Nanobody recognition of an 8-oxo-dGTP diphosphatase

The target is 8-oxo-dGTP diphosphatase from Alphaproteobacteria: MKLNIAIGILRKKNSFLITSRPYPKNYHGYWEFPGGKVEKSEFLIEALYREIYEELSLRINLNKVIYFYSYKIKRGKIFYNLNFFLCFDWIGKIKPMEGQKFVWIKKKNFKNYKILKSNSRIILKLISFPHCH

The starting nanobody, numbered sequentially along its chain: QVQLVESGGGLVQAGGSLRLSCAASGRTDGIVLTGWFRQAPGKERDIVAAIFFSPGQTYYADSVKGRFTISRDNAKNTVYLQMNSLKPEDTAVYYCNAHFLDPDTYPLLKSWGQGTQVTVSS

Predicted complex (target, then binder):
Amino acid sequence: MKLNIAIGILRKKNSFLITSRPYPKNYHGYWEFPGGKVEKSEFLIEALYREIYEELSLRINLNKVIYFYSYKIKRGKIFYNLNFFLCFDWIGKIKPMEGQKFVWIKKKNFKNYKILKSNSRIILKLISFPHCH
Amino acid sequence: QVQLVESGGGLVQAGGSLRLSCAASGRTDGIVLTGWFRQAPGKERDIVAAIFFSPGQTYYADSVKGRFTISRDNAKNTVYLQMNSLKPEDTAVYYCNAHFLDPDTYPLLKSWGQGTQVTVSS
């Protein structure tokens, strides 16, 4: 079984948004970039927009996203294709809609949070990514 | 507020080619992606291909990779689907779809064309 996941890395100046996983999700209390499963007959950026709106009440400007990185992981019999988008522009104020906490953190502070293992590879890519571009 | 008109469908022999067009009119400056779907009789509507207007990234269903190419002509507000090496299983009504942002903070909106028939004979 193969699942595509759309994930938003919201960037504000030198900070990135991470959200906590709320009870009763697996790994509750861990932190991740917001996102979710691409539905049938749904495009990647359509799923990105929907998941960020549903989880955070933000309307991201899809004309100002960068398809940043992707990789595959396997959990049991399921293959996950994780697709990460850098998002620089949106309308609205963060309103966690699923009971999650959120924080804006700088690259150097990722180590202070328990990040989902599935998201750890992208952090290395973010550390090497220029802030100004 | 975006209207879409498909054209370029028709009858073609297996191994042949067709070029579909999706011409957009109305408030086209807000379009963020245009995609192609297809629906065969008695089947669900499936994704075929899409083009994201920024940064121009493309997506293809596995069944059409290497055979179909999606492209965009901004001057004509038109998205094309070049379909090569056509097979009988490509027979369907092809629909284009546009997703656009309303700048007044409304949700991402969608518009559909009326469809164009593609028939591939063996």

All structures here, and all judgments that binding rises, falls or holds, are computed rather than measured.

Step 1. With V32->T + L108->F, computed binding goes down, and the starting design remains the parent sequence. Binder V32 in CDR1 and L108 in CDR3 both rest against target L62, and L108 also lies against target Y49 and forms a backbone hydrogen bond to it. The variant cannot be placed reliably. Either a polar threonine or a bulky ring could disturb this hydrophobic patch.

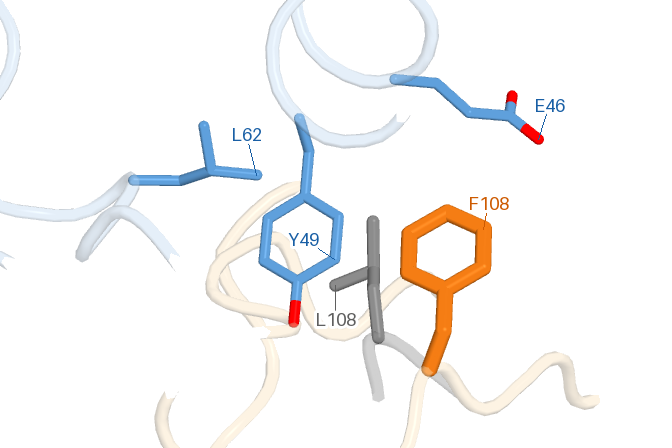
L108->F is overlaid on the parent's pose, with the old side chain gray, the new one orange and target E46, Y49 and L62 blue. Dashes in these pictures mark polar contacts in a single prediction; only those that persist from model to model count as bonds in the text.

Step 2. S54->N leaves computed binding about level and is not kept. At this CDR2 position, serine and asparagine each touch target N63 and hydrogen-bond to its backbone, so the two small polar side chains appear to do the same job.

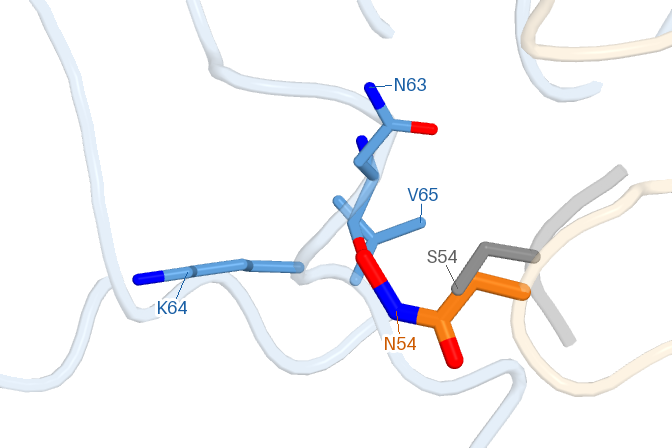
S54->N is shown beside target N63, K64 and V65.

Step 3. L108->F alone sends computed binding down and is discarded. Leucine's contacts with target Y49 and L62 give way to an uncertain binding mode. Since both side chains are hydrophobic, the likely difficulty is the size or flat shape of the ring.

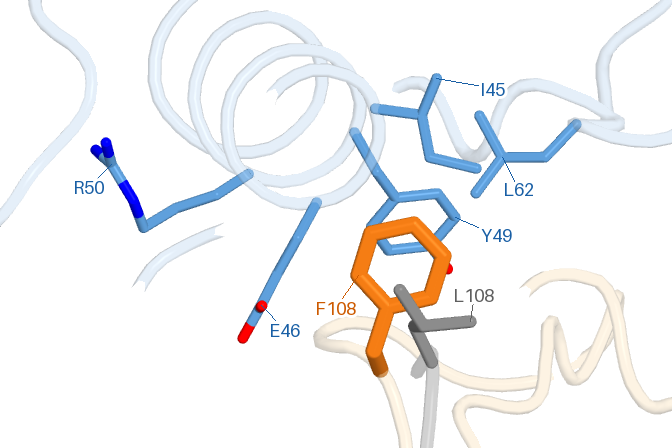
L108->F is overlaid on the parent's pose among target I45, E46, Y49, R50 and L62.

Step 4. After P103->E + T105->V in CDR3, computed binding goes down, so the parent sequence stands. Binder P103 has no steady partner, while T105 leans on target I91. The variant has no dependable placement. Losing the rigid proline or the threonine hydroxyl may alter the loop's shape, but their effects are not separated.

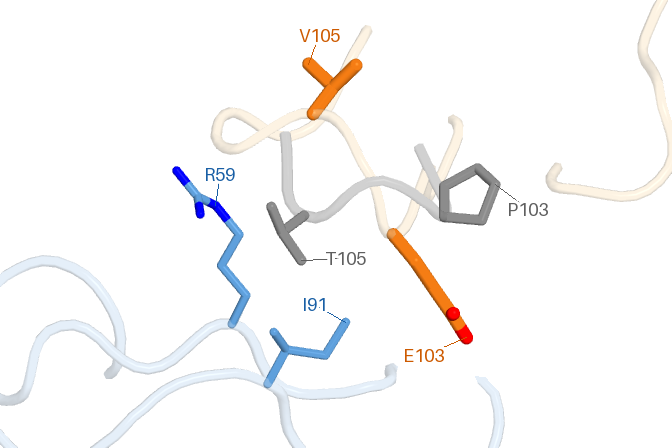
P103->E + T105->V is superimposed on the parent's pose near target R59 and I91.

Step 5. V32->Y + Q57->V lowers computed binding and is dropped. In the parent sequence, V32 meets target L62, and Q57 in CDR2 meets target Y67. The new contacts are uncertain: tyrosine may be too large for the first site, or valine too short for the second.

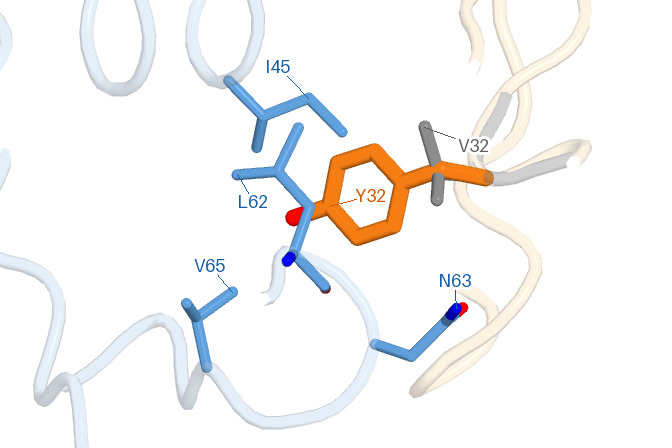
V32->Y is overlaid on the parent's pose with target I45, L62, N63 and V65.

Step 6. With Y106->R + L108->F, computed binding goes down, and neither change is kept. Binder Y106 in CDR3 only grazes target Y49 and R59, and the variant settles into no clear orientation. Arginine might be repelled by target R59, although the phenylalanine, already unfavorable alone, could account for the loss.

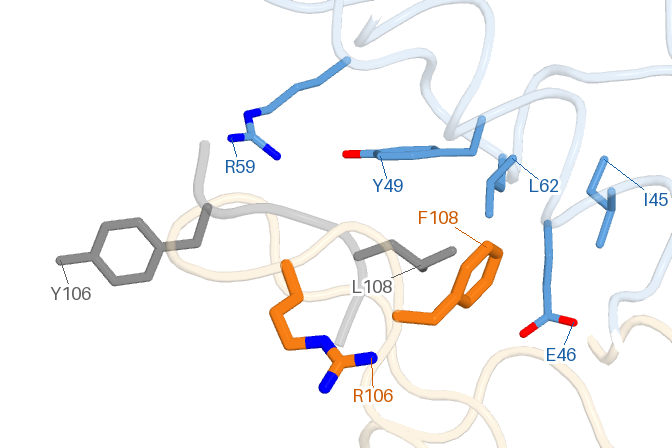
Y106->R + L108->F appears with target I45, E46, Y49, R59 and L62.

Step 7. With L101->Q, computed binding goes up, and the variant becomes the parent sequence. Leucine at this CDR3 position lies against target Y49 and N61. Glutamine instead hydrogen-bonds to the backbone of target I60 and L62 while resting against the latter. Its amide probably satisfies main-chain groups that a hydrocarbon cannot. Nearby, binder Y106 gains packing against target R59, and binder L108 against target E46.

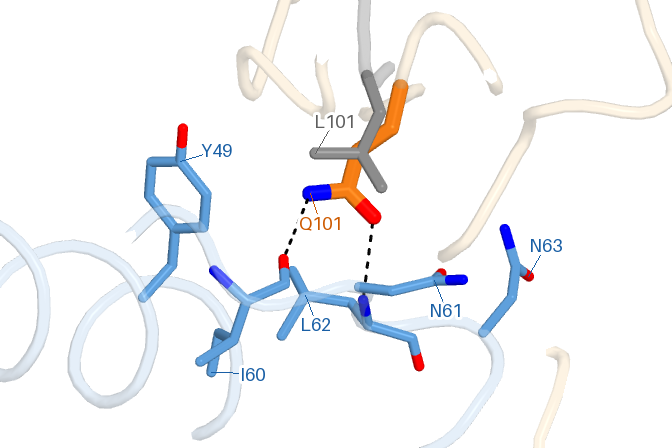
L101->Q is shown with target Y49, I60, N61, L62 and N63.

Step 8. A50->M + K110->N drives computed binding far down and is rejected. Binder A50 in CDR2 sits against target F43, and K110 in CDR3 forms a salt bridge with target E46. No trustworthy complex emerges for the variant. Methionine may crowd the ring, and neutral asparagine cannot preserve the charge pair, so either could contribute.

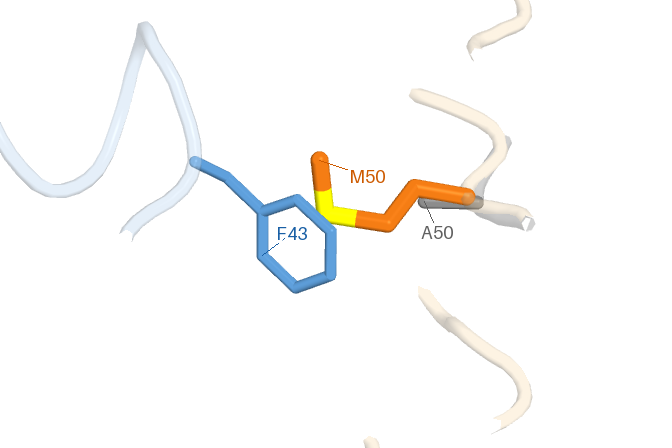
A50->M is superimposed on the parent's pose beside target F43.

Step 9. Under L108->R + K110->S, computed binding falls steeply, and the parent sequence is retained. The changes put a charge where leucine meets target E46, Y49 and L62, and remove the lysine that pairs with E46. The variant's position is unresolved, but a positive charge at 108 apparently cannot replace what leucine and lysine supply together.

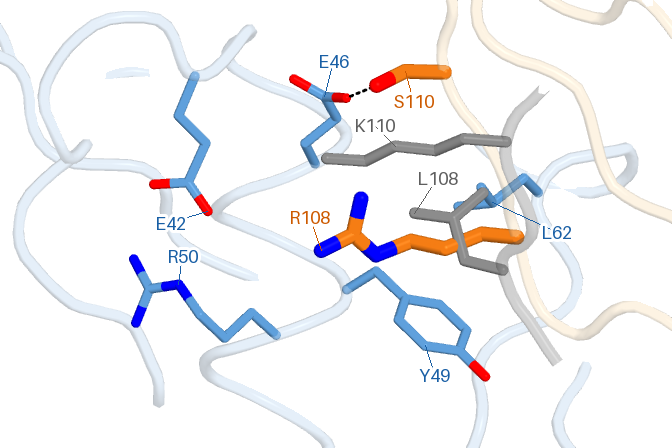
L108->R + K110->S appears with target E42, E46, Y49, R50 and L62.

Step 10. Y59->R makes little difference to computed binding and is not adopted. This CDR2 tyrosine has no consistent target contact, and arginine only brushes target F43, which suggests a position at the margin of the interface.

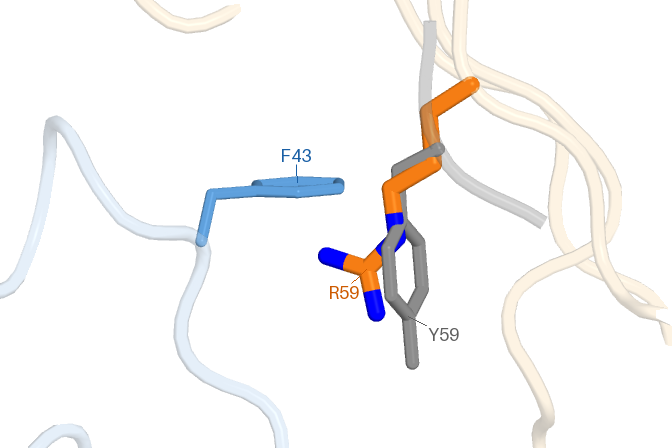
Y59->R is shown beside target F43.

Step 11. With Q101->K + D104->N, computed binding goes down sharply, and both changes are discarded. Binder Q101 bonds to the backbone of target I60 and L62, whereas D104 in CDR3 hardly reaches target I91. The variant cannot be positioned with confidence. Lysine lacks the amide's ability both to donate and to accept hydrogen bonds, a plausible cause that this pair does not isolate.

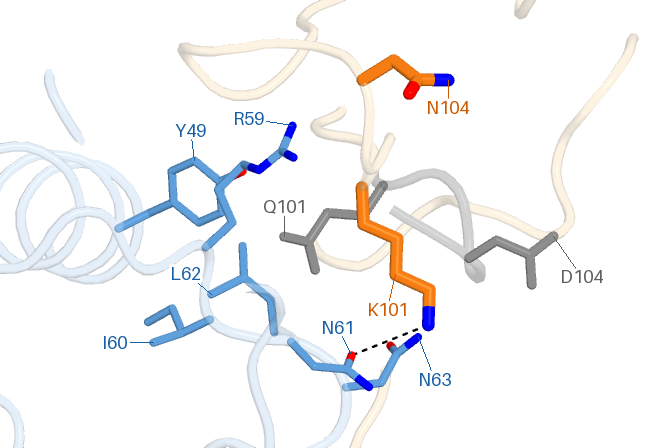
Q101->K + D104->N appears with target Y49 and R59 through N63.

Step 12. S54->N + Q57->M sends computed binding up, and both changes enter the parent sequence. Binder S54 by now only skims target N63 and V65, and asparagine restores the hydrogen bond to the N63 backbone. Methionine keeps glutamine's contact with target Y67 and adds L44 and F85, a hydrophobic group that should suit its flexible, nonpolar chain. Step 2 hints that methionine matters more, but it uses a different parent.

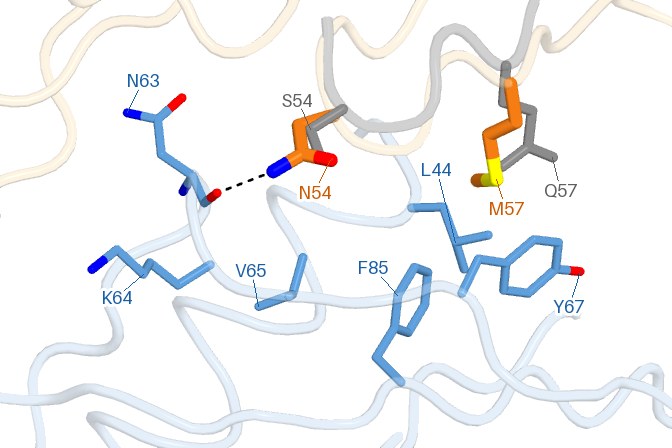
S54->N + Q57->M is shown with target L44, N63, K64, V65, Y67 and F85.

Step 13. After D104->T + P107->E in CDR3, computed binding goes up, and the pair is carried forward. Before and after, position 104 only grazes target I91, and position 107 target Y49 and R59. Binder Y106 loses packing on target I60 and a hydrogen bond to N61, and binder L108 loses packing on target E46. The contacts do not explain the gain.

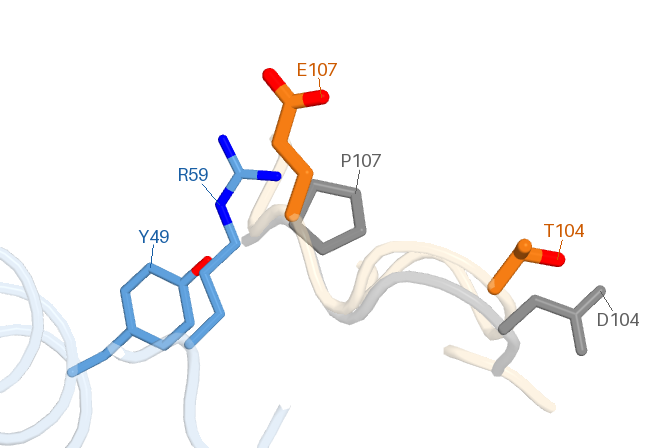
D104->T + P107->E appears near target Y49 and R59.

Step 14. N54->L + M57->Q brings computed binding down, leaving the parent sequence in place. Leucine still touches target N63 but loses the hydrogen bond to its backbone, and glutamine keeps target Y67 but gives up F85. Either loss may matter, in keeping with step 12.

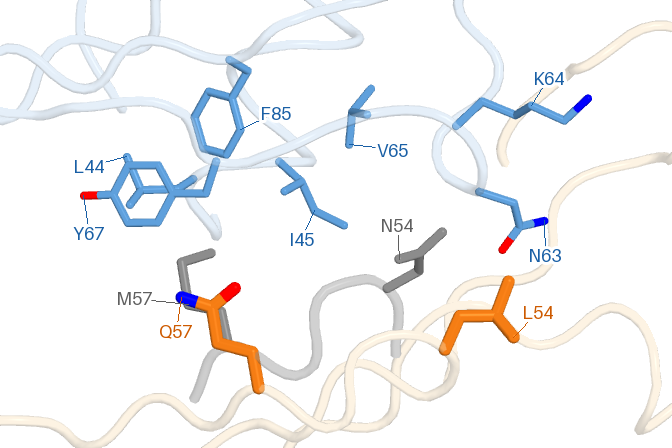
N54->L + M57->Q is shown with target L44, I45, N63, K64, V65, Y67 and F85.

Step 15. With G35->L + T105->E, computed binding goes far down, and the pair is set aside. Binder G35 in CDR1 makes only glancing contact with target F43, as binder T105 does with target R59 and I91. The variant's geometry is uncertain. There may be no room for leucine in place of glycine, though position 105 also changes in the unfavorable step 4.

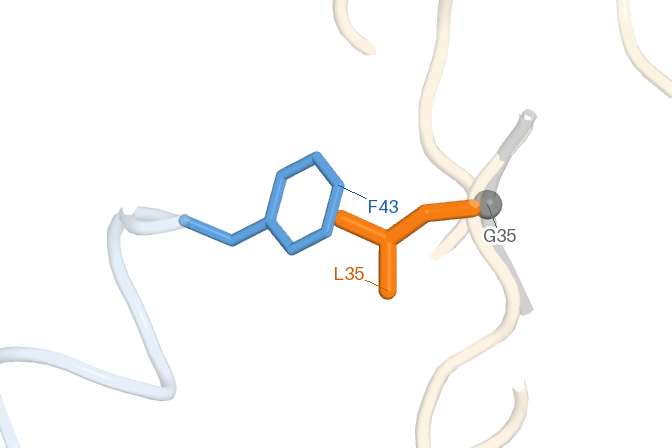
G35->L is overlaid on the parent's pose beside target F43.

Step 16. T34->V + P55->L holds computed binding roughly steady, and neither change is kept. Position 34 in CDR1 has no stable target contact in either form. In CDR2, P55 only brushes target V65 and Y67, while leucine packs against both and I66. The added contact brings no evident predicted benefit in this pairing.

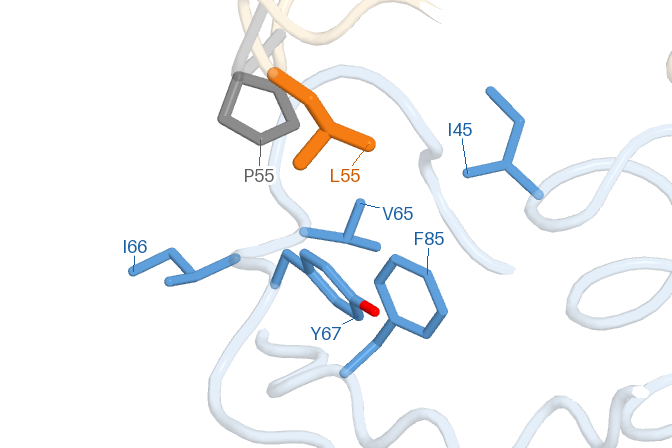
P55->L appears with target I45, V65, I66, Y67 and F85.

The best design comes from step 13 and carries S54->N + Q57->M + L101->Q + D104->T + P107->E. Its computed binding is far above that of the start, and its interface is predicted with confidence.

Final sequence: QVQLVESGGGLVQAGGSLRLSCAASGRTDGIVLTGWFRQAPGKERDIVAAIFFNPGMTYYADSVKGRFTISRDNAKNTVYLQMNSLKPEDTAVYYCNAHFQDPTTYELLKSWGQGTQVTVSS

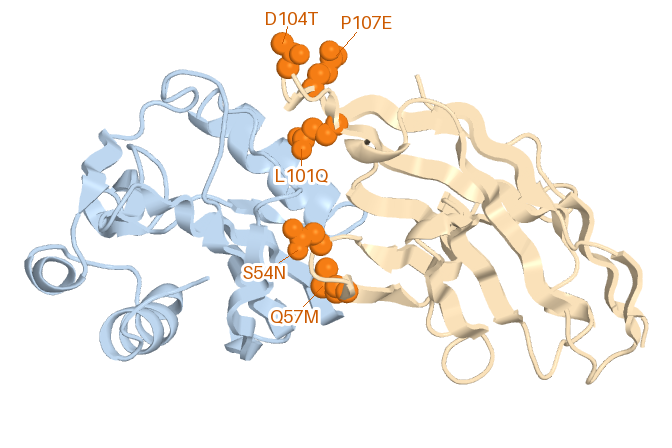
The whole final complex shows the target in pale blue, the binder in pale orange and the side chains that differ from the start as orange spheres.

The predictions favor a binder that pairs amide side chains with the target's accessible backbone. Glutamine at binder position 101, bonded to target I60 and L62, is the only gain traced to a single change. Asparagine at 54 plays a similar part at target N63, and is favored together with a flexible hydrophobic methionine at 57 against target Y67 and F85.

Around these, the favored design keeps a largely hydrophobic surface. Binder L33, F37, I47, A50, F52 and H99 together cover target F43 and I45, although only A50 among them is ever varied. Binder V32 and L108 meet target L62, with L108 also on target Y49. The aromatic binder Y106 lies against target R59, N61 and D89 through I91 and hydrogen-bonds to D89, while the positive binder K110 pairs with target E46.

The predictions argue most directly against phenylalanine at binder position 108. On the weaker evidence of paired changes, they also discourage bulky residues at 32, 35 and 50, lysine at 101, replacement of T105 and loss of the positive charge at 110.